The starting design is a 72-residue helical minibinder, and its target is a NIPSNAP domain-containing protein from Bacteroidota.

Starting design: SSAEARERAYLHLFDALVNIGDEEEIRRKVRAIARRNPEAGRALRALSERYLRESDDEEGRGYARAILEELS

Target: MFIERNVFYLKFGASRAAIQLWKDYLSAAHEFDDQIQARLLTDLSGTGYVLVLELTYPTYAELEPSRCRLTQLPSWREFYQKFIPLCERSERTLYKTEVAY

Folding the sequences together gives this model.
Amino acid sequence: MFIERNVFYLKFGASRAAIQLWKDYLSAAHEFDDQIQARLLTDLSGTGYVLVLELTYPTYAELEPSRCRLTQLPSWREFYQKFIPLCERSERTLYKTEVAY
Amino acid sequence: SSAEARERAYLHLFDALVNIGDEEEIRRKVRAIARRNPEAGRALRALSERYLRESDDEEGRGYARAILEELS
Repeated sequence: MFIERNVFYLKFGASRAAIQLWKDYLSAAHEFDDQIQARLLTDLSGTGYVLVLELTYPTYAELEPSRCRLTQLPSWREFYQKFIPLCERSERTLYKTEVAY
Repeated sequence: SSAEARERAYLHLFDALVNIGDEEEIRRKVRAIARRNPEAGRALRALSERYLRESDDEEGRGYARAILEELS
């Protein structure tokens, strides 16, 4: 089990809009492909204005860009063009799940 | 520092209020918060003013105005 963790550092005042854009997109994406396993998180403490998208993959092979499930919808480009101006920067990290209970 | 931790806490409080998405509930909570903690009231005023200067989110701007009105 592998996790792709995308940390988005949002511009001040952009969290409400960013959350809504992701909620709408993820709902549509999940309806299209129920194999998408995603979590959208916001910080309750720390820096502020941090939005985290975690994607879960059963196998390492599914991390290959050509097999990306999240971006397969036709609406991805339109969504992302609205979202990216709300960000100052982002970080993408891949994790291997060593154990889960 | 403790001052930085308080500033970040007020930032999270402000963001949580805006994200409620219900003007009546926001006004009620802001009134209660400012009564109990005048420092928080001053922080919410400053953050609301900043939001109106910097955010293009019209619905969010509406909530920021509601916060300012309650703090007037």

All structures and binding outcomes here are computational estimates, not measurements. Residues belong to the binder unless marked as the target's.

On helix 1, L11 rests against target F12 and Y49, H12 lies along target loop D43–G46, and D15 hydrogen-bonds to target S15. Helix 3 gathers L47, R50, Y51 and E54 around target F12, while Y51 and loop residue S55 hydrogen-bond to the backbone of target G13. N19, D57, E59 and Y63 surround target R16. Each mutant is compared with its parent, the best design so far.

## Mutant 1

Problem: Should we expect R8Y to boost binding?

Solution: No, expect little change, so the parent stays. On helix 1, tyrosine lies against target G46 and T47, which arginine only grazes. H12 loses its hydrogen bond to the backbone of target D43, perhaps offsetting that gain.

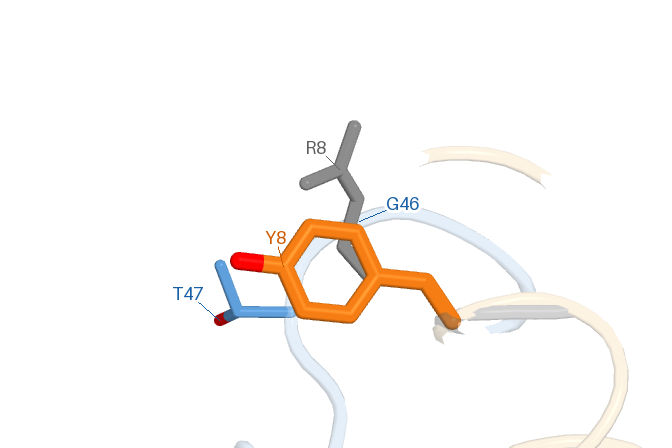
R8Y beside target G46 and T47, with the old side chain gray, the new one orange and target residues blue. The close-ups each come from a single predicted structure, whose polar contacts are dashed; the text goes by what most predictions agree on, which may be fewer bonds.

## Mutant 2

Problem: Does E59W hurt predicted binding?

Solution: Yes, badly. E59 on helix 4 forms a salt bridge with target R16, and the mutant cannot be placed reliably. Replacing that negative charge with a bulky neutral ring is the likely cause.

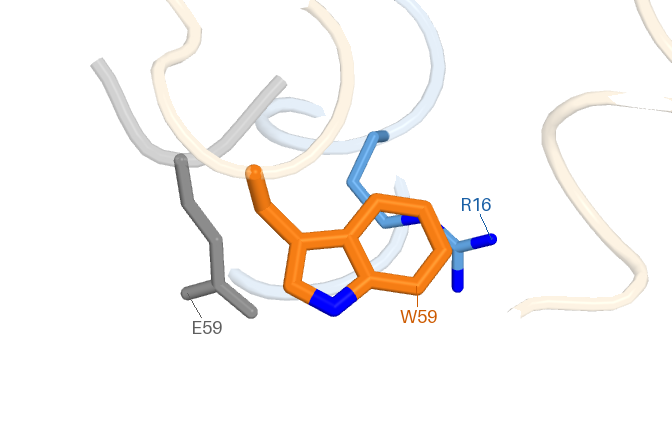
E59W beside target R16.

## Mutant 3

Problem: Is R50M predicted to make a weaker binder?

Solution: Yes, far weaker. R50 on helix 3 lies against target F12, and methionine leaves the binding mode uncertain. Arginine's flat, charged end may suit the aromatic ring in a way methionine cannot.

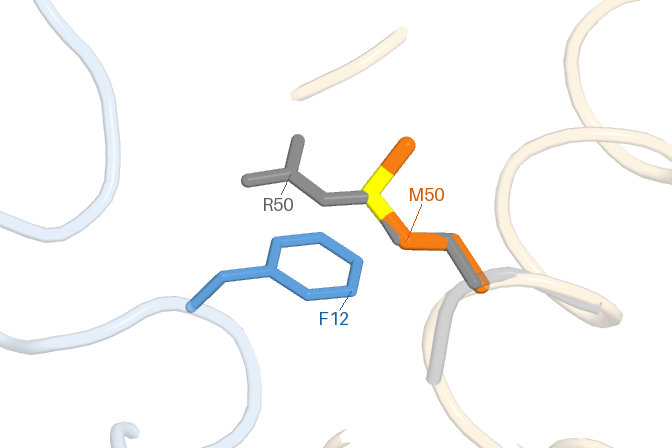
R50M beside target F12.

## Mutant 4

Problem: Should we expect L11M+D57I to strengthen binding?

Solution: No, expect a steep decline, with no dependable arrangement of the complex. Isoleucine cannot keep D57's salt bridge to target R16, and methionine may fit target F12 and Y49 less well than leucine. Either could be responsible.

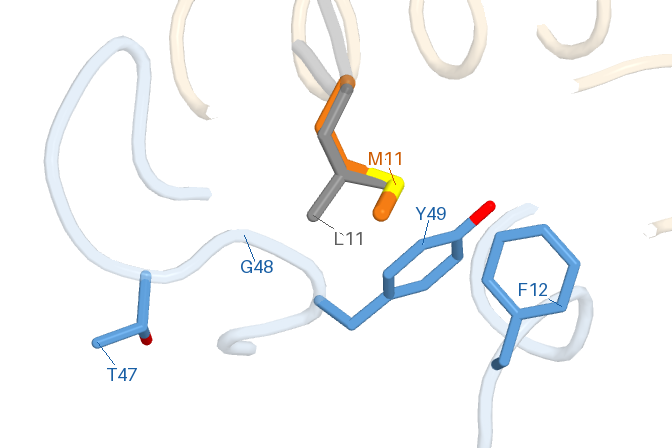
L11M among target F12, T47, G48 and Y49.

## Mutant 5

Problem: Does D15E+R50Y harm modelled binding?

Solution: Yes, severely, and no convincing complex emerges. Glutamate lengthens the side chain that hydrogen-bonds to target S15, while tyrosine replaces the arginine against target F12. This pair does not separate their effects.

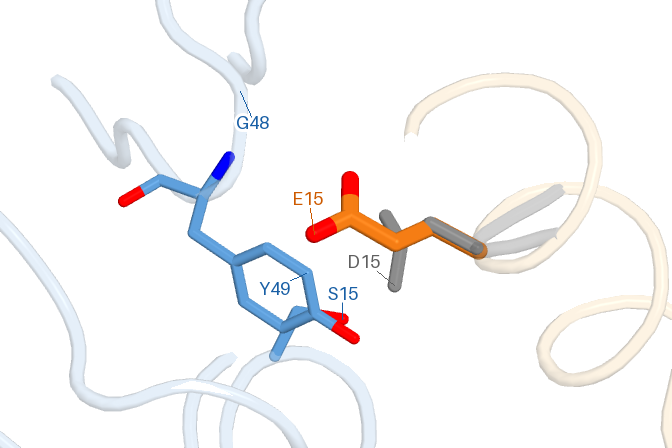
D15E, laid onto the parent's pose, near target S15, G48 and Y49.

## Mutant 6

Problem: Would G21D be expected to weaken binding?

Solution: No, predicted binding is stronger, and this mutant becomes the parent. The loop glycine has no lasting target contact, whereas aspartate forms a salt bridge with target R16, which probably explains the gain. Elsewhere, D15 settles against target Y49, N19 hydrogen-bonds to target S15, and H12 loses its bond to the backbone of target D43.

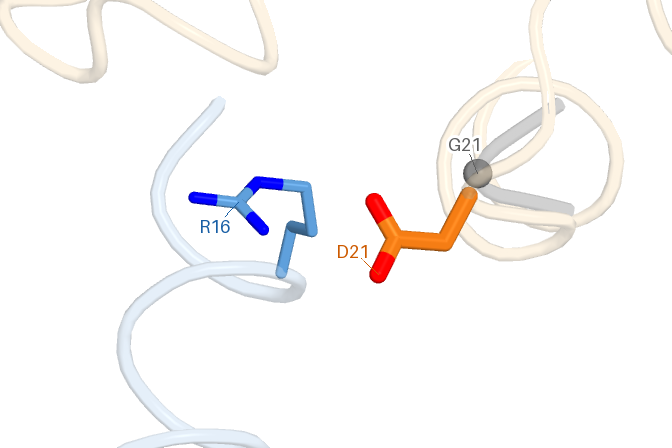
G21D beside target R16.

## Mutant 7

Problem: Should we expect a boost from R8Y+D15N+V18L?

Solution: Yes, a boost is likely, and all three helix 1 substitutions carry forward. Y8 touches target G46 as well as T47. N15 hydrogen-bonds to target Y49 in place of target S15, and L18 keeps valine's contact with target R16 while adding a hydrogen bond to it through the binder's backbone. N19 loses its bond to target S15, and N19 and E59 lose packing against target R16. R8Y was neutral earlier, which hints that the other two matter, but neither is isolated.

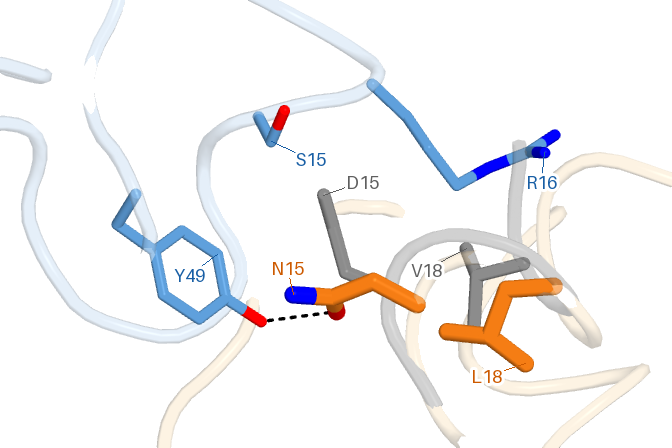
D15N+V18L near target S15, R16 and Y49.

## Mutant 8

Problem: Does R50Y alone hurt predicted binding?

Solution: Yes, greatly. Without arginine against target F12, the model finds no trustworthy placement. Since both methionine and tyrosine fail, a hydrophobic or aromatic surface seems insufficient here, and arginine's charge or shape may be needed.

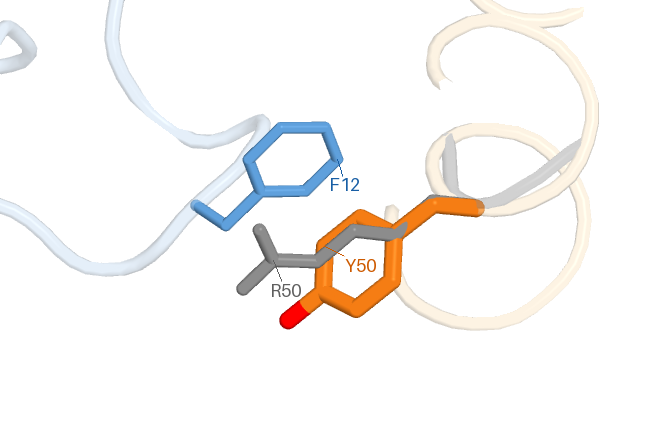
R50Y, laid onto the parent's pose, beside target F12.

## Mutant 9

Problem: Is R50Y+S55F predicted to give a weaker binder?

Solution: Yes, much weaker, with its position on the target unresolved. Phenylalanine removes the small hydroxyl side chain beside target G13. R50Y is damaging alone, however, so this shows only that S55F does not rescue it.

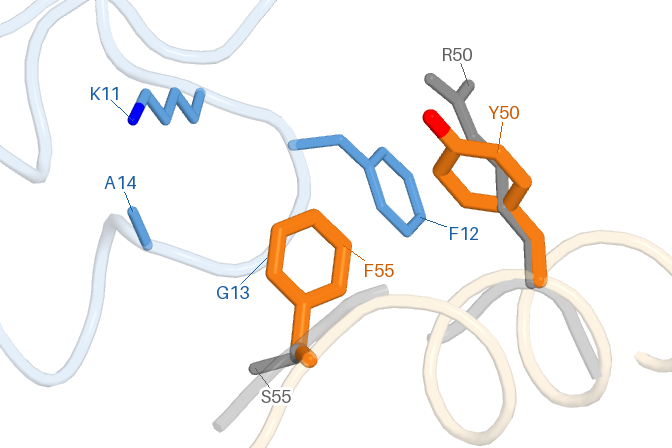
R50Y+S55F, laid onto the parent's pose, near target K11, F12, G13 and A14.

## Mutant 10

Problem: Should we expect I20L+D56P to improve binding?

Solution: Yes, improvement is predicted, and this is the new parent. Loop residue D56 makes no consistent target contact, but proline nestles against target A14 and L86. Its nonpolar ring suits those side chains and may stiffen the loop. Position 20 on helix 1 has no steady contact before or after, though an indirect contribution remains possible.

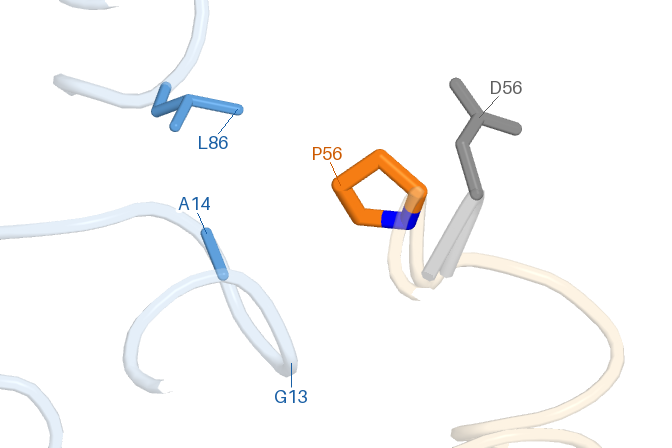
D56P near target G13, A14 and L86.

## Mutant 11

Problem: Does Y63Q impair computed binding?

Solution: Yes, sharply. Tyrosine on helix 4 lies against target R16, which glutamine scarcely reaches. D21 and E59 lose their salt bridges to that arginine, and Y51 loses its bond to target G13, although D57 gains contact with target A17. The ring may hold the arginine where the acids can meet it.

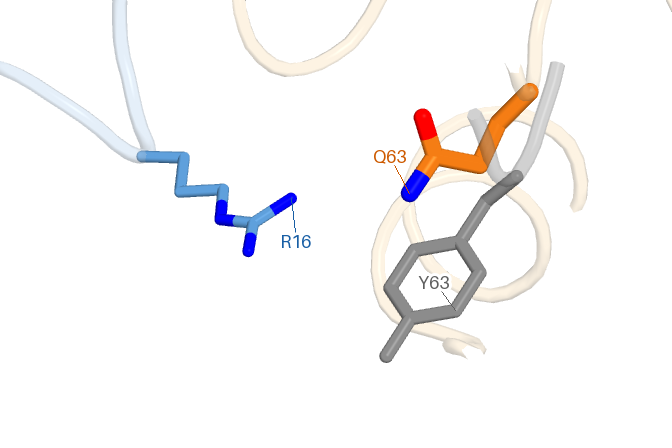
Y63Q beside target R16.

## Mutant 12

Problem: Would H12N+L47V+D57E be expected to make a weaker binder?

Solution: Yes, a far weaker one is predicted. N12 keeps the hydrogen bond to target G46 but loses histidine's packing on target D43, L44 and S45. V47 still meets target F12, now joined by L11, and E57 keeps the salt bridge while packing against target R16 and A17. Also lost are Y8's contact with target G46, Y51's bond to target G13 and P56's contact with target A14. Removing the histidine ring is a plausible cause, but it is not isolated.

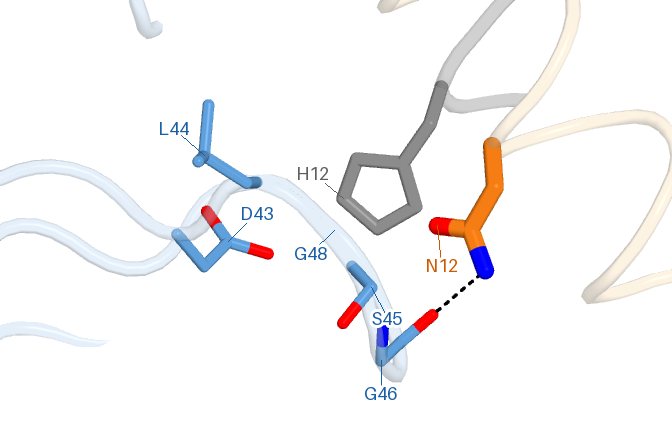
H12N near target D43, L44, S45, G46 and G48.

## Mutant 13

Problem: Should we expect L18Q+D57W+G60E to boost binding?

Solution: No, expect a large drop, with no reliable docking. All three positions border target R16: L18 lies against it, D57 pairs with its charge, and G60 on helix 4 just brushes it. Crowding or the loss of D57's salt bridge could each contribute.

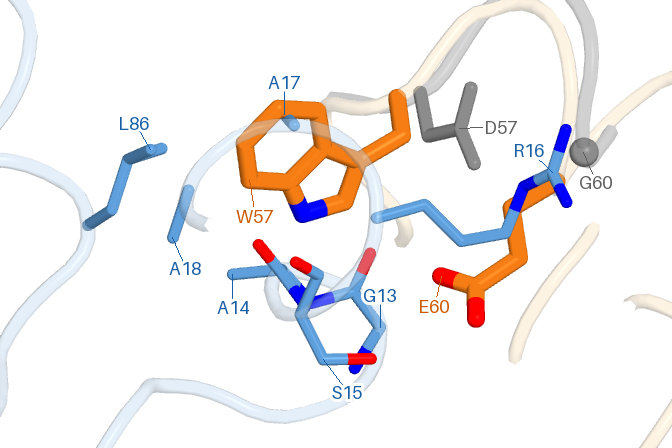
D57W+G60E, laid onto the parent's pose, near target G13 through A18 and L86.

## Mutant 14

Problem: Does S55Q hurt predicted binding?

Solution: Yes, heavily. Glutamine still touches target G13, but its hydrogen bond shifts to the backbone of target F12. Y51 loses its bond to target G13, P56 leaves target A14, and L11 trades target Y49 for target F12. The longer side chain seems to push the surfaces out of alignment.

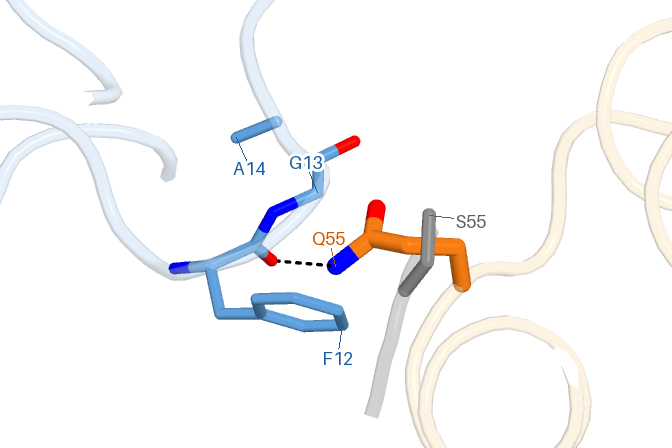
S55Q beside target F12, G13 and A14.

## Mutant 15

Problem: Is H12N+E54L+S55N predicted to weaken binding?

Solution: Yes, drastically, and the bound arrangement is unclear. In the parent, H12 engages target D43–G46 and S55 bonds to target G13, whereas E54 only skims target F12. That makes H12N and S55N the likelier causes, without proving either.

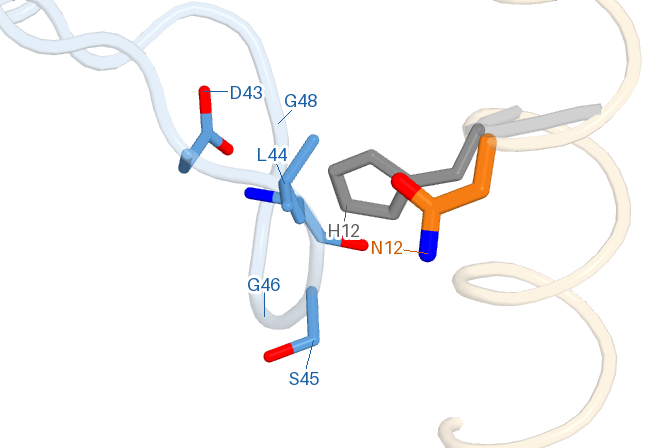
H12N, laid onto the parent's pose, near target D43 through G46 and G48.

## Mutant 16

Problem: Should we expect tighter binding from L47V+Y51L+E54S?

Solution: No, expect a major decline, with no credible complex. All three shrink helix 3 side chains around target F12. Leucine also lacks the hydroxyl that probably links Y51 to target G13, but individual effects remain unknown.

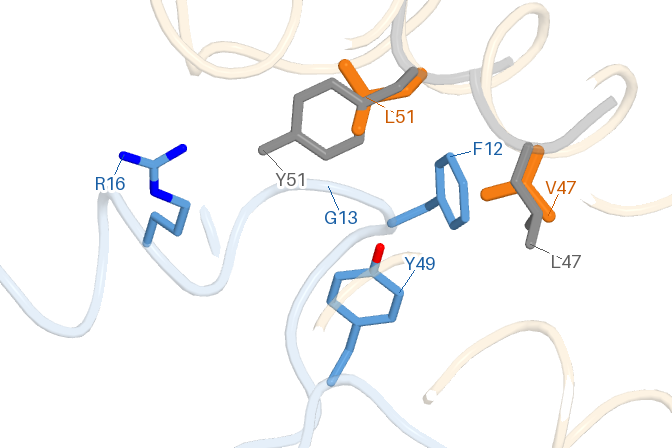
L47V+Y51L near target F12, G13, R16 and Y49.

## Mutant 17

Problem: Does L47V alone harm modelled binding?

Solution: No, it is essentially unchanged, and the parent stays. The shorter valine hardly reaches target F12, so leucine's contact seems dispensable. This points to the accompanying substitutions in mutants 12 and 16.

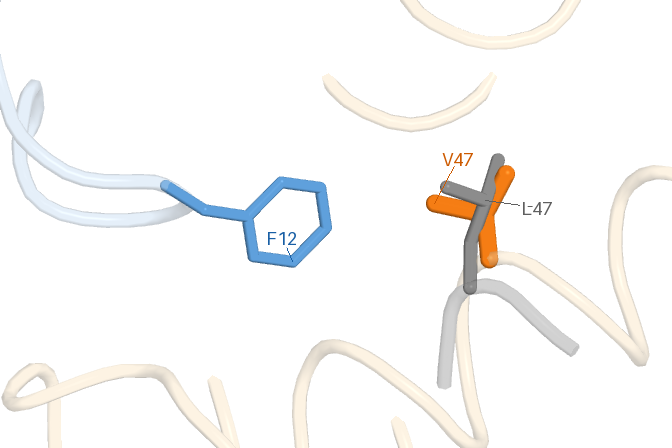
L47V beside target F12.

## What the target wants

The best design carries R8Y+D15N+V18L+I20L+G21D+D56P. Its interface is modelled with confidence, and it is predicted to bind far better than the starting design.

Final design: SSAEAREYAYLHLFNALLNLDDEEEIRRKVRAIARRNPEAGRALRALSERYLRESPDEEGRGYARAILEELS

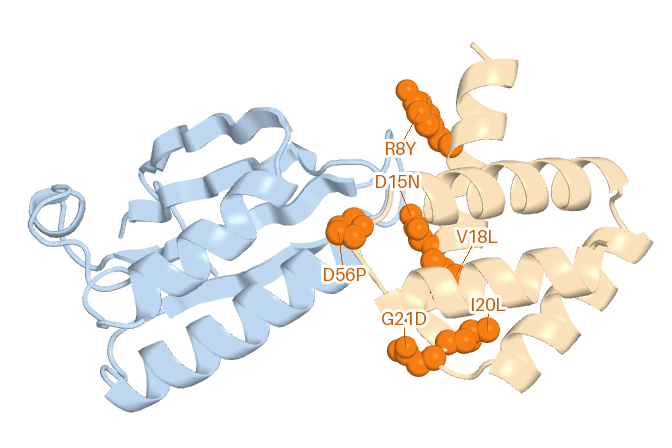
The final complex, with the target pale blue, the binder pale orange and side chains that differ from the start as orange spheres.

The predictions favor surrounding target R16 with acids at binder positions 21, 57 and 59, supported by tyrosine at 63, leucine at 18 and a hydrogen bond from N19. Along target F12–A14, they favor arginine at 50, tyrosine at 51, a small hydrogen-bonding serine at 55, and proline at 56, which also reaches target L86. Helix 1 completes the interface, with Y8 and H12 against target loop D43–T47, and nonpolar L11 and polar N15 against target Y49.

Single substitutions argue most clearly against replacing R50 with methionine or tyrosine, trading E59 for a bulky neutral residue, removing the ring of Y63, or lengthening S55. Preferences at 11, 12, 15, 18, 51, 56 and 57 rest on combined substitutions and are less certain. Positions 8 and 47 appear more tolerant, so packing gained or lost there need not change predicted binding.